# Nanobody mutations against a YolD-like protein

The target is a YolD-like protein from Secundilactobacillus.

Target sequence: MKNMLENAELTAIEAYQNNQVIEVDYQENAVTAKLTGLVNFVSDHDYFYLTRHGKVTQIHFQDVLNIDILHKKWWQLQLQTV

Starting nanobody, numbered sequentially along the chain: QVQLVESGGGLVQAGGSLRLSCAASRRDINILFVAWFRQAPGKEREFVAKIVIKFGFTTYGDSVKGRFTISRDNAEYLVYLQMDSLKPEDTAVYYCAAQELIRRGGQLFVSDYWGQGTQVTVSS

Predicted structure:
Amino acid sequence: MKNMLENAELTAIEAYQNNQVIEVDYQENAVTAKLTGLVNFVSDHDYFYLTRHGKVTQIHFQDVLNIDILHKKWWQLQLQTV
Amino acid sequence: QVQLVESGGGLVQAGGSLRLSCAASRRDINILFVAWFRQAPGKEREFVAKIVIKFGFTTYGDSVKGRFTISRDNAEYLVYLQMDSLKPEDTAVYYCAAQELIRRGGQLFVSDYWGQGTQVTVSS
């Protein structure tokens, strides 16, 4: 049986392994936040790093409200052109 | 200051092989991934391959899947792009890029680095 916490972890791992962009709705200091980015690290059962345009956000799985894999070119959100 | 240096480019006949290398000028940095991109004259930059340094996960652009292999040398922080079954349409300047994870105080940032590029020319 899967729940939102387990689903968030499995989705983050899938996106990390397959270099896929995600969009995450999550709880941050009593407010809801939304962020699109690339997963650059996943801890065991606790959190992941989401990277967007040079900023890294640590998101705990327990704070995830929704998570979706997007079909976007990962480098357009992550790397600055030379 | 970090610099990336590509090497191994050159002229090769269609059906041939080349191996590109990407080396960082410093070894004491935390690199999240290395990726290869290419750009042919008059075309947009195209994603070729990426390797996540810590875990070795790889991904490839559709046009090179099955022909190119990205790999790493764990001891040297060297990344290779093995290019097999080369076609004239693979002709381009190839760039490596790397993303460094930086911890400063209690916060995390990333910094991106690009090489100068190496020319690959595949003759028919």
């Amino acid at each position: 049986m899967k729940n939102m916490l387990e689903n968030a972890e499995l989705t983050a791992i899938e996106a990390y392994q397959n270099n896929q962009v995600i969009e995450v709705d999550y709880q941050e200091n009593a407010v809801t936040a939304k962020l699109t980015g690339l997963v650059n690290f996943v801890s065991d059962h606790d959190y992941f790093y989401l990277t967007r345009h040079g900023k890294v956000t640590q998101i705990h799985f327990q704070d995830v409200l929704n998570i979706d894999i997007l079909h976007k070119k990962w480098w357009q959100l992550q790397l600055q052109t030379v | 200051q970090v610099q990336l240096v590509e090497s191994g480019g050159g002229l090769v006949q269609a059906g041939g092989s080349l191996r590109l290398s990407c080396a960082a000028s410093r070894r004491d940095i935390n690199i999240l991934f290395v990726a290869w991109f290419r750009q042919a004259p008059g075309k947009e930059r195209e994603f070729v391959a990426k390797i996540v340094i810590k875990f070795g996960f790889t991904t490839y652009g559709d046009s090179v899947k099955g022909r190119f292999t990205i790999s790493r040398d764990n001891a040297e922080y060297l990344v290779y792009l093995q290019m097999d079954s080369l076609k004239p349409e693979d002709t381009a300047v190839y760039y490596c890029a790397a993303q460094e994870l930086i911890r400063r105080g209690g916060q995390l940032f990333v910094s991106d680095y690009w090489g100068q590029g190496t020319q690959v020319t595949v003759s028919s």

All structures and binding outcomes here are computed predictions, with no measured affinities behind them.

## Contacts with target W74, N19 and Y49

Nanobody A35 in CDR1 rests against target W74, while T59 in CDR2 touches target N18 and hydrogen-bonds to N19. What do A35R and T59Y do?

Prediction: Predicted affinity falls steeply, and no reliable complex emerges. Both side chains grow considerably, so either may crowd its site. The starting design remains the baseline, the best design so far.

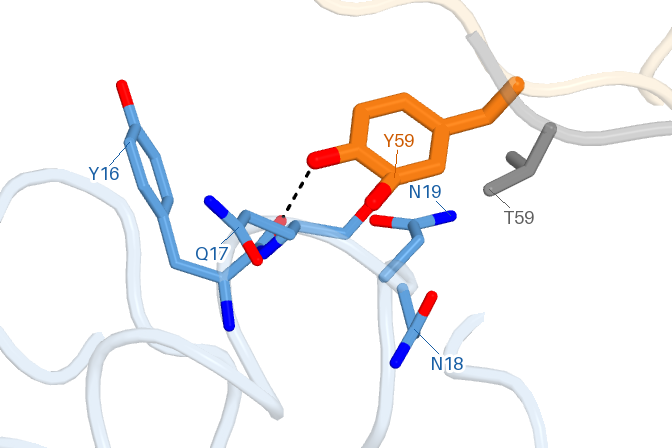
T59Y near target Y16, Q17, N18 and N19, with the old side chain gray, the new one orange and target residues blue. Only one of the repeated predictions is pictured each time, with dashes for its possible hydrogen bonds; some don't hold up in repeat predictions, and the text doesn't count them.

In CDR3, L101 contacts target Y49, and L108 contacts both Y49 and V56. How do L101V and L108I fare?

Prediction: The pair is predicted to weaken binding greatly, leaving the pose uncertain. Both replacements are hydrophobic but branch closer to the backbone, so shape may matter here.

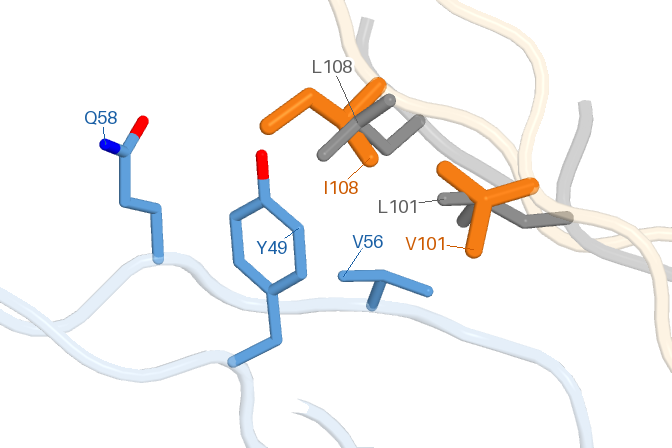
L101V and L108I with target Y49, V56 and Q58.

CDR2 residues V52 and F57 lie against target Y16, with F57 also reaching Q17. What if V52L and F57S join L108D, which replaces the CDR3 leucine on target Y49 and V56?

Prediction: Predicted affinity drops sharply, without a dependable pose. Losing an aromatic ring and placing a charge on a hydrophobic patch are both plausible causes.

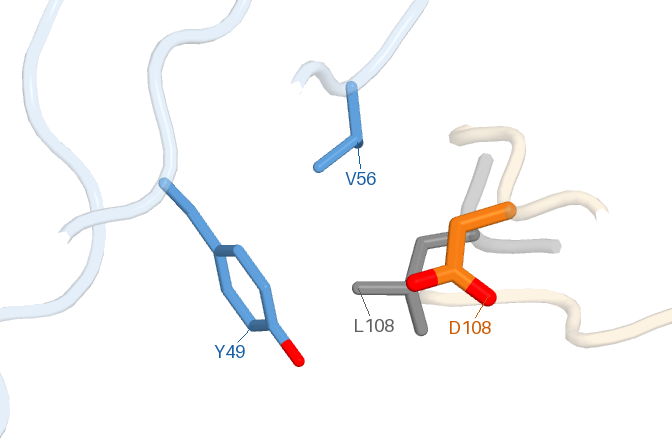
L108D beside target Y49 and V56.

K50 in CDR2 hydrogen-bonds to target N19 and leans on W74. In CDR3, A97 grazes target L79, and F109 grazes G54 and V56. What follows from K50N, A97M and F109S?

Prediction: A large fall in affinity is predicted, and the nanobody has no convincing placement. Asparagine may be too short to bridge N19 and W74, although the other mutations could contribute.

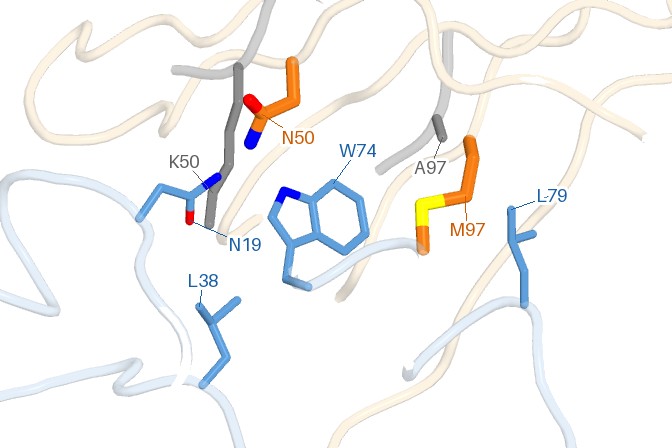
K50N and A97M among target N19, L38, W74 and L79.

## The target's Y16 helix and its strands

The ring of nanobody F57 covers target Y16 and Q17. Does adding a hydroxyl through F57Y matter?

Prediction: Predicted affinity holds about level, so the baseline stays. Y57 keeps both contacts, suggesting that the hydroxyl is tolerated but adds little.

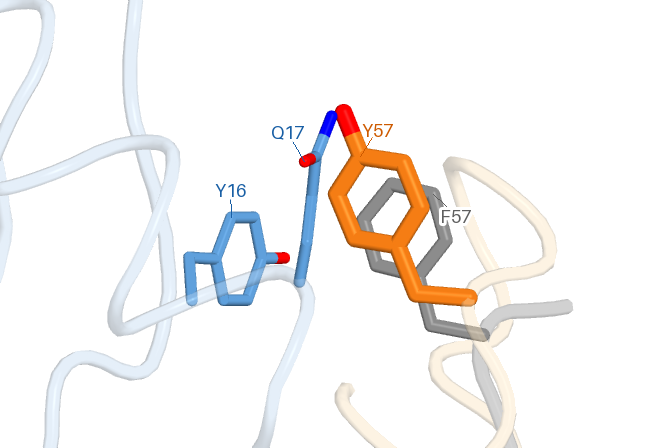
F57Y against target Y16 and Q17.

L32 in CDR1 sits on target N40. What happens when L32F accompanies F57Y, again at target Y16 and Q17?

Prediction: Predicted affinity rises, and this candidate becomes the baseline. F32 retains N40 and also reaches target Y49, which gains a hydrogen bond from CDR3 residue R103. Y57 keeps its partners. Since F57Y alone is neutral, the larger ring at 32 probably supplies the benefit.

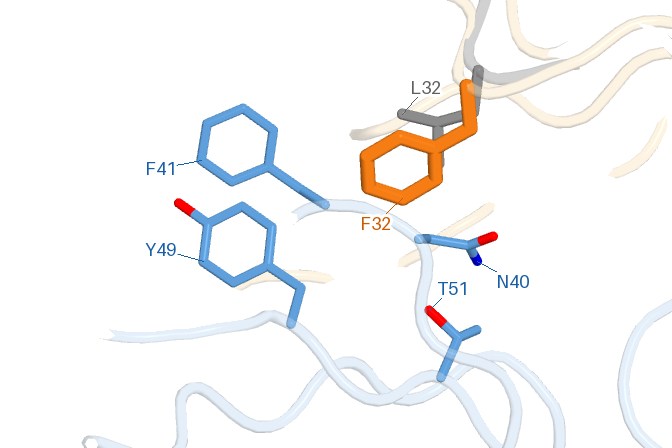
L32F with target N40, F41, Y49 and T51.

K54 in CDR2 lies along target F41. D112 in CDR3 touches target L79 and hydrogen-bonds to the Q80 backbone. What is the effect of K54R with D112H?

Prediction: Together they are predicted to weaken binding severely. With no trustworthy model of the complex, the contacts cannot show which mutation is responsible.

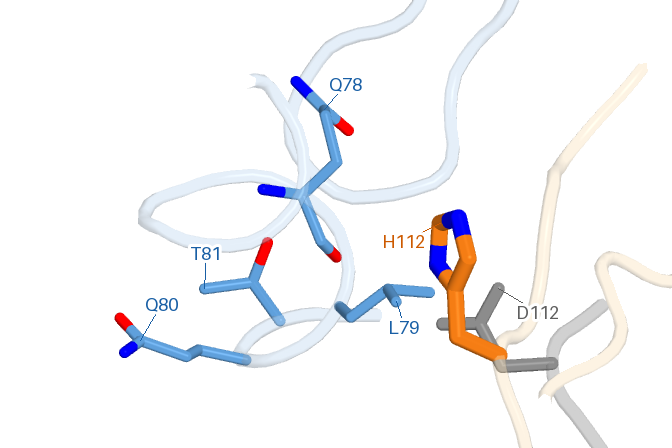
D112H beside target Q78, L79, Q80 and T81.

Nanobody V52 touches target Y16. V110 in CDR3 contacts target T51 and G54, forming a backbone-to-backbone hydrogen bond with the latter. How do V52T and V110T compare with the baseline?

Prediction: These mutations are predicted to strengthen binding, and both carry forward. T52 stays on Y16, while T110 keeps T51 and the backbone bond but no longer packs against G54. Threonine offers valine's shape with more polarity, though the contacts do not explain the gain.

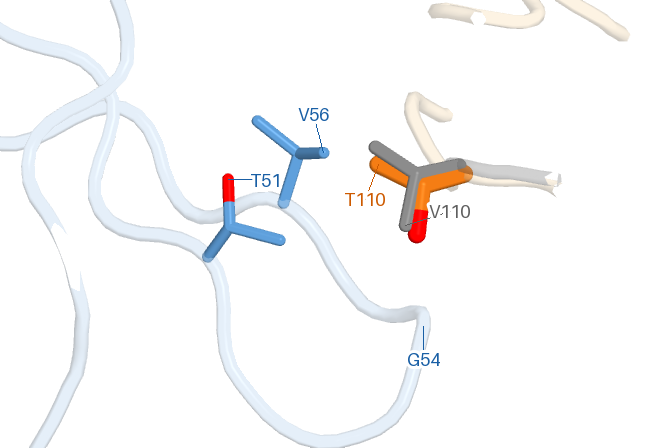
V110T near target T51, G54 and V56.

In CDR2, F55 spans target Y16 and F41, and Y57 covers Y16 and Q17. CDR3's F109 only brushes target G54 and V56. What comes of F55L, Y57R and F109L?

Prediction: Predicted affinity falls a long way, and the binding pose is unresolved. Removing both rings from Y16 at once is a likely cause.

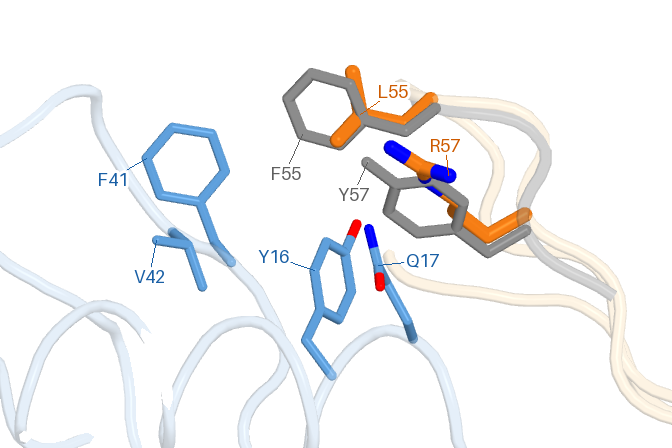
F55L and Y57R with target Y16, Q17, F41 and V42.

## Around target F41, L79 and G54

Nanobody K54 contacts target F41, F109 skims G54 and V56, and D112 now lies against L79 without its earlier hydrogen bond. What do K54I, F109Y and D112N bring?

Prediction: Affinity is predicted to rise, making this the new baseline. I54 stays on F41, Y109 remains peripheral, and N112 keeps L79 while hydrogen-bonding to the target's Q78 backbone. That bond or a more hydrophobic partner for F41 could help, but their effects are not separated.

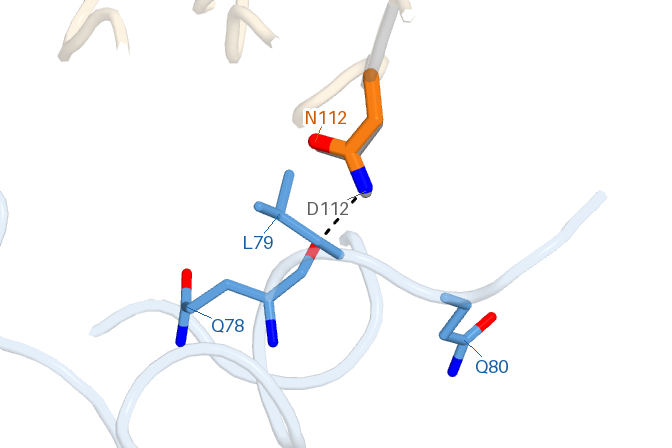
D112N alongside target Q78, L79 and Q80.

F33 in CDR1 presses against target W74 and L79. What does F33L do on its own?

Prediction: This single mutation is predicted to weaken binding drastically, and no credible pose remains. Leucine is still hydrophobic, so the site probably needs phenylalanine's broad, flat ring.

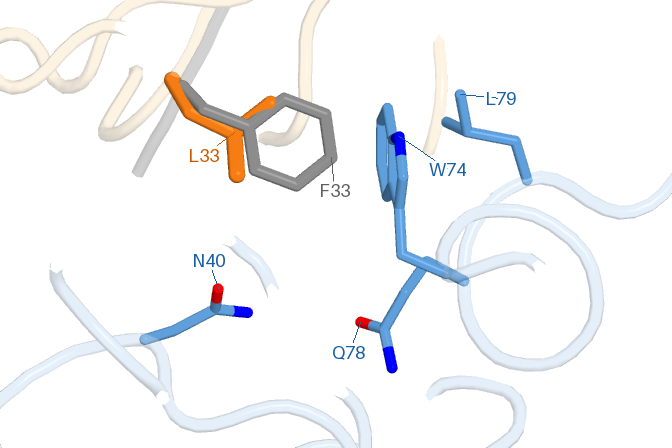
F33L laid onto the baseline's pose, with target N40, W74, Q78 and L79.

Nanobody T52 and Y57 share target Y16, and Y57 also touches Q17. Q99 in CDR3 hydrogen-bonds to target N40 and the Q78 backbone. How does a candidate with T52F, Y57T and Q99W fare?

Prediction: Predicted affinity plunges, with no well-defined complex. Tryptophan cannot reproduce glutamine's hydrogen-bonding pattern, and moving the ring from 57 to 52 may spoil the fit around Y16.

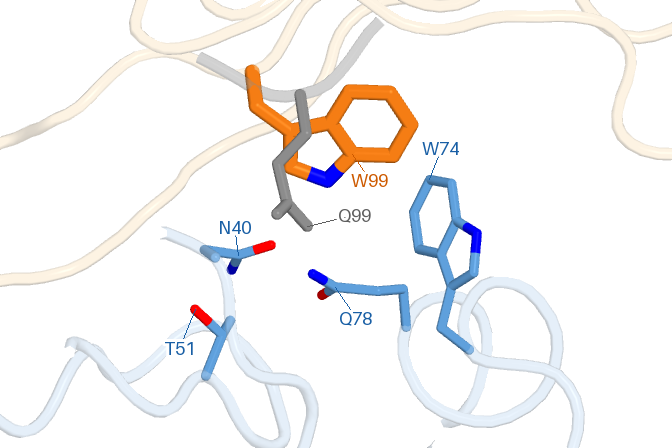
Q99W among target N40, T51, W74 and Q78.

Within CDR2, T52 touches target Y16, I54 touches F41, and F55 touches both. What is expected from T52D, I54L and F55V?

Prediction: Predicted affinity falls, and the baseline stands. D52 adds a hydrogen bond to Y16 and L54 stays on F41, but V55 reaches only Y16. The lost F41 contact, or the cost of partly burying aspartate, may outweigh the new bond.

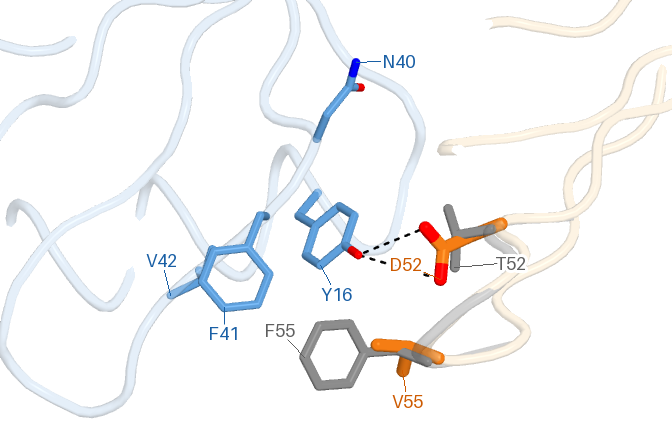
T52D and F55V with target Y16, N40, F41 and V42.

Y109 in CDR3 makes only glancing contact with target G54 and V56. Does Y109T make a difference?

Prediction: Predicted affinity is essentially unchanged, and the baseline keeps Y109. T109 is just as peripheral, and its neighbour T110 loses contact with target T51. Neither the ring nor that contact appears essential.

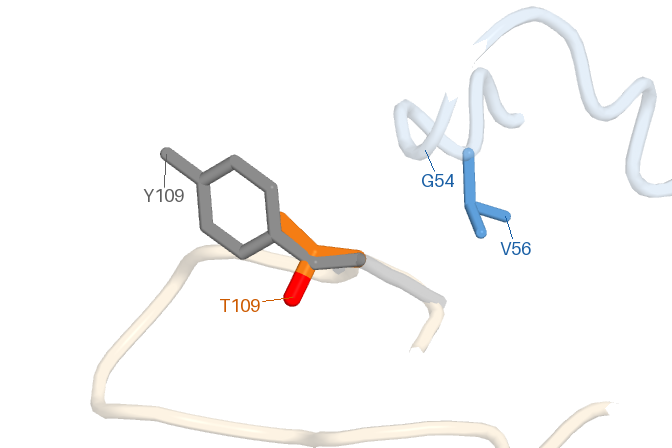
Y109T near target G54 and V56.

## CDR2 and CDR3 at the target's helices and loops

Nanobody T59 touches target N18 and hydrogen-bonds to N19, while R103 now only grazes Y49. What results from T59R and R103K?

Prediction: Binding is predicted to weaken substantially. R59 still touches N19 but loses both the hydrogen bond and N18. K103 stays marginal, and T110 slips off target T51. The changes at 59 are the likelier cause, consistent with the fall seen in the T59Y candidate.

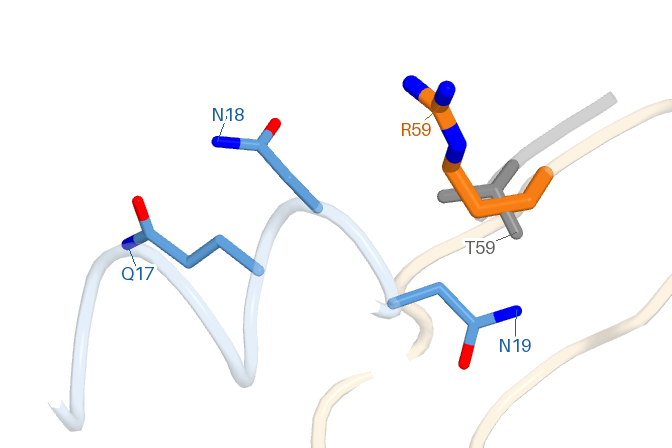
T59R beside target Q17, N18 and N19.

Nanobody F33 contacts target W74 and L79, and N112 touches L79 while bonding to the Q78 backbone. What about F33I with N112V?

Prediction: Predicted affinity falls heavily, and the complex cannot be modelled with confidence. As with F33L, losing the ring may be enough. Valine at 112 also has no side-chain group for hydrogen bonding.

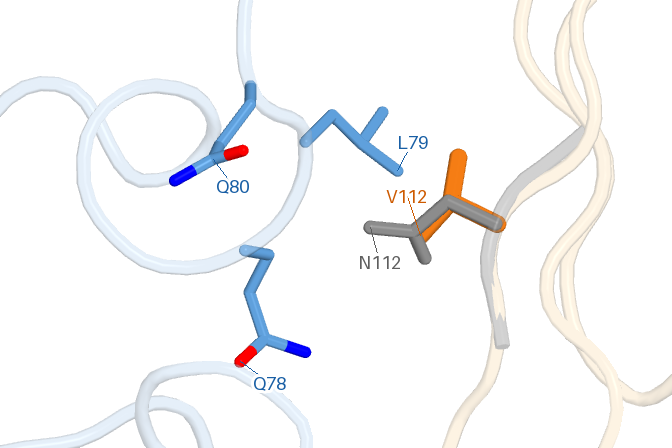
N112V with target Q78, L79 and Q80.

Starting from those same N112 contacts, with target L79 and the Q78 backbone, what does N112H do?

Prediction: It is predicted to strengthen binding and joins the baseline. H112 packs against L79 and Q80, and its hydrogen bond goes to the Q80 backbone. Nanobody A97 settles onto L79 and framework residue W114 gains target T81, although T110 loses T51. A ring that can also hydrogen-bond seems to suit this loop. The earlier fall with K54R and D112H may therefore reflect R54 or the different background.

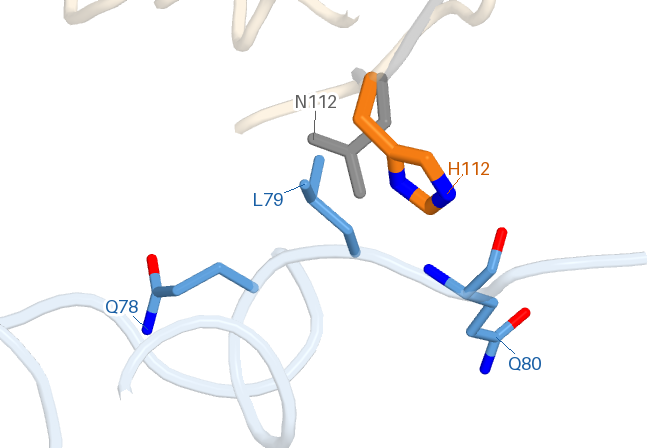
N112H against target Q78, L79 and Q80.

In CDR3, A97 now rests on target L79, and T110 bonds backbone to backbone with G54. How do A97W and T110R affect the interface?

Prediction: A steep drop in affinity is predicted, with no dependable pose. Either large side chain could crowd the interface. The A97M candidate also falls, though neither enlargement at 97 is tested alone.

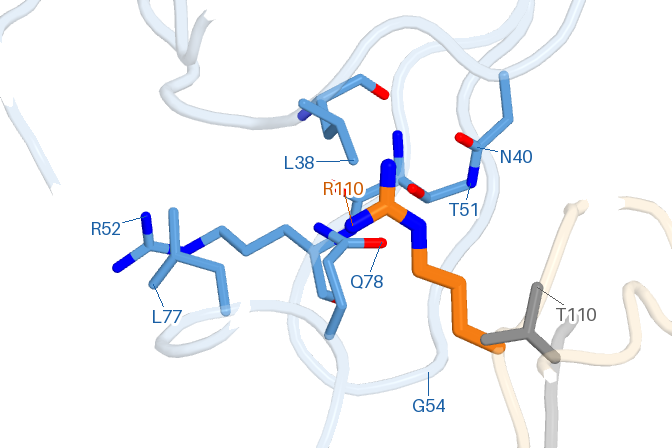
T110R laid onto the baseline's pose, near target N40, T51, R52, G54 and Q78.

Nanobody Y57 covers target Y16 and Q17, R103 brushes Y49, and Y109 brushes G54 and V56. Where do Y57H, R103N and Y109K lead?

Prediction: Predicted affinity falls, so none carries forward. H57 keeps both partners, N103 has no steady target contact, and K109 remains peripheral. Histidine's smaller, more polar ring may cover Y16 less well, but the contacts do not settle the cause.

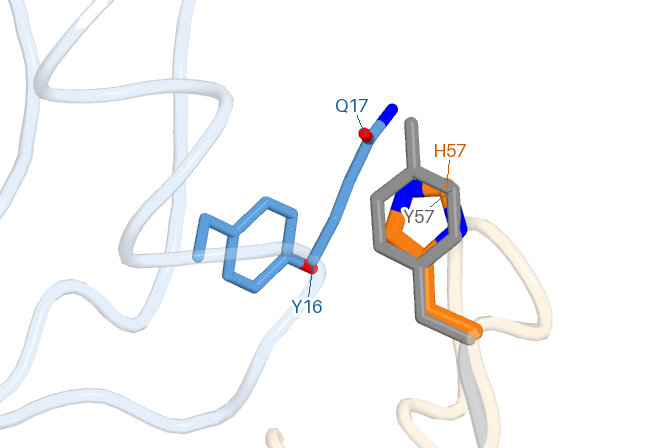
Y57H beside target Y16 and Q17.

## The whole interface

The best design is the N112H candidate. It differs from the start by L32F, V52T, K54I, F57Y, F109Y, V110T and D112H. Its predicted affinity is far higher, and its interface is modelled with confidence.

Final nanobody: QVQLVESGGGLVQAGGSLRLSCAASRRDINIFFVAWFRQAPGKEREFVAKITIIFGYTTYGDSVKGRFTISRDNAEYLVYLQMDSLKPEDTAVYYCAAQELIRRGGQLYTSHYWGQGTQVTVSS

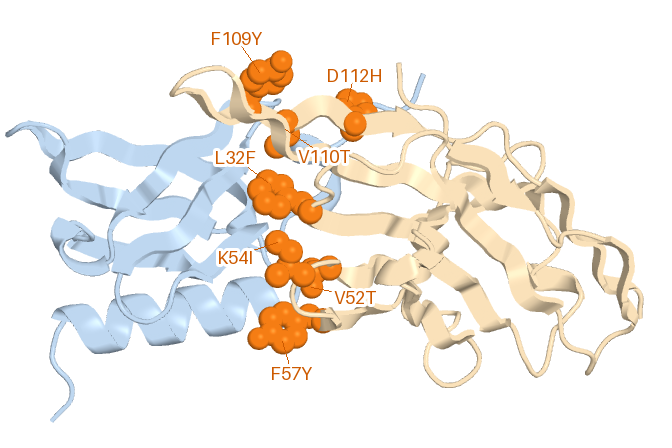
The final complex, with the target pale blue, the nanobody pale orange and side chains that differ from the start as orange spheres.

The predictions favor aromatic coverage of target W74, W75 and L79, supplied by nanobody F33 and framework residues F37, F47 and W114. F33 has the clearest support, since even leucine there is costly. They also favor phenylalanine at 32 to span target N40 and Y49, phenylalanine at 55 to bridge Y16 and F41, and phenylalanine or tyrosine at 57 over Y16 and Q17. On less direct evidence, hydrophobic I54 suits target F41, L108 suits Y49 and V56, and compact threonines suit positions 52 and 110.

For polar contacts, the favored design keeps K50 and T59 on target N19, Q99 on N40 and Q78, and the backbone bond from 110 to G54. Histidine at 112 is preferred to asparagine for the L79–Q80 loop, while position 109 accepts either tyrosine or threonine.

The predictions argue against removing the rings at 33, 55 and 57, adding bulk at 35, 59, 97, 99 or 110, and reshaping or charging the leucines at 101 and 108. Except for position 33, these cautions come from combined mutations and are less certain for any single residue.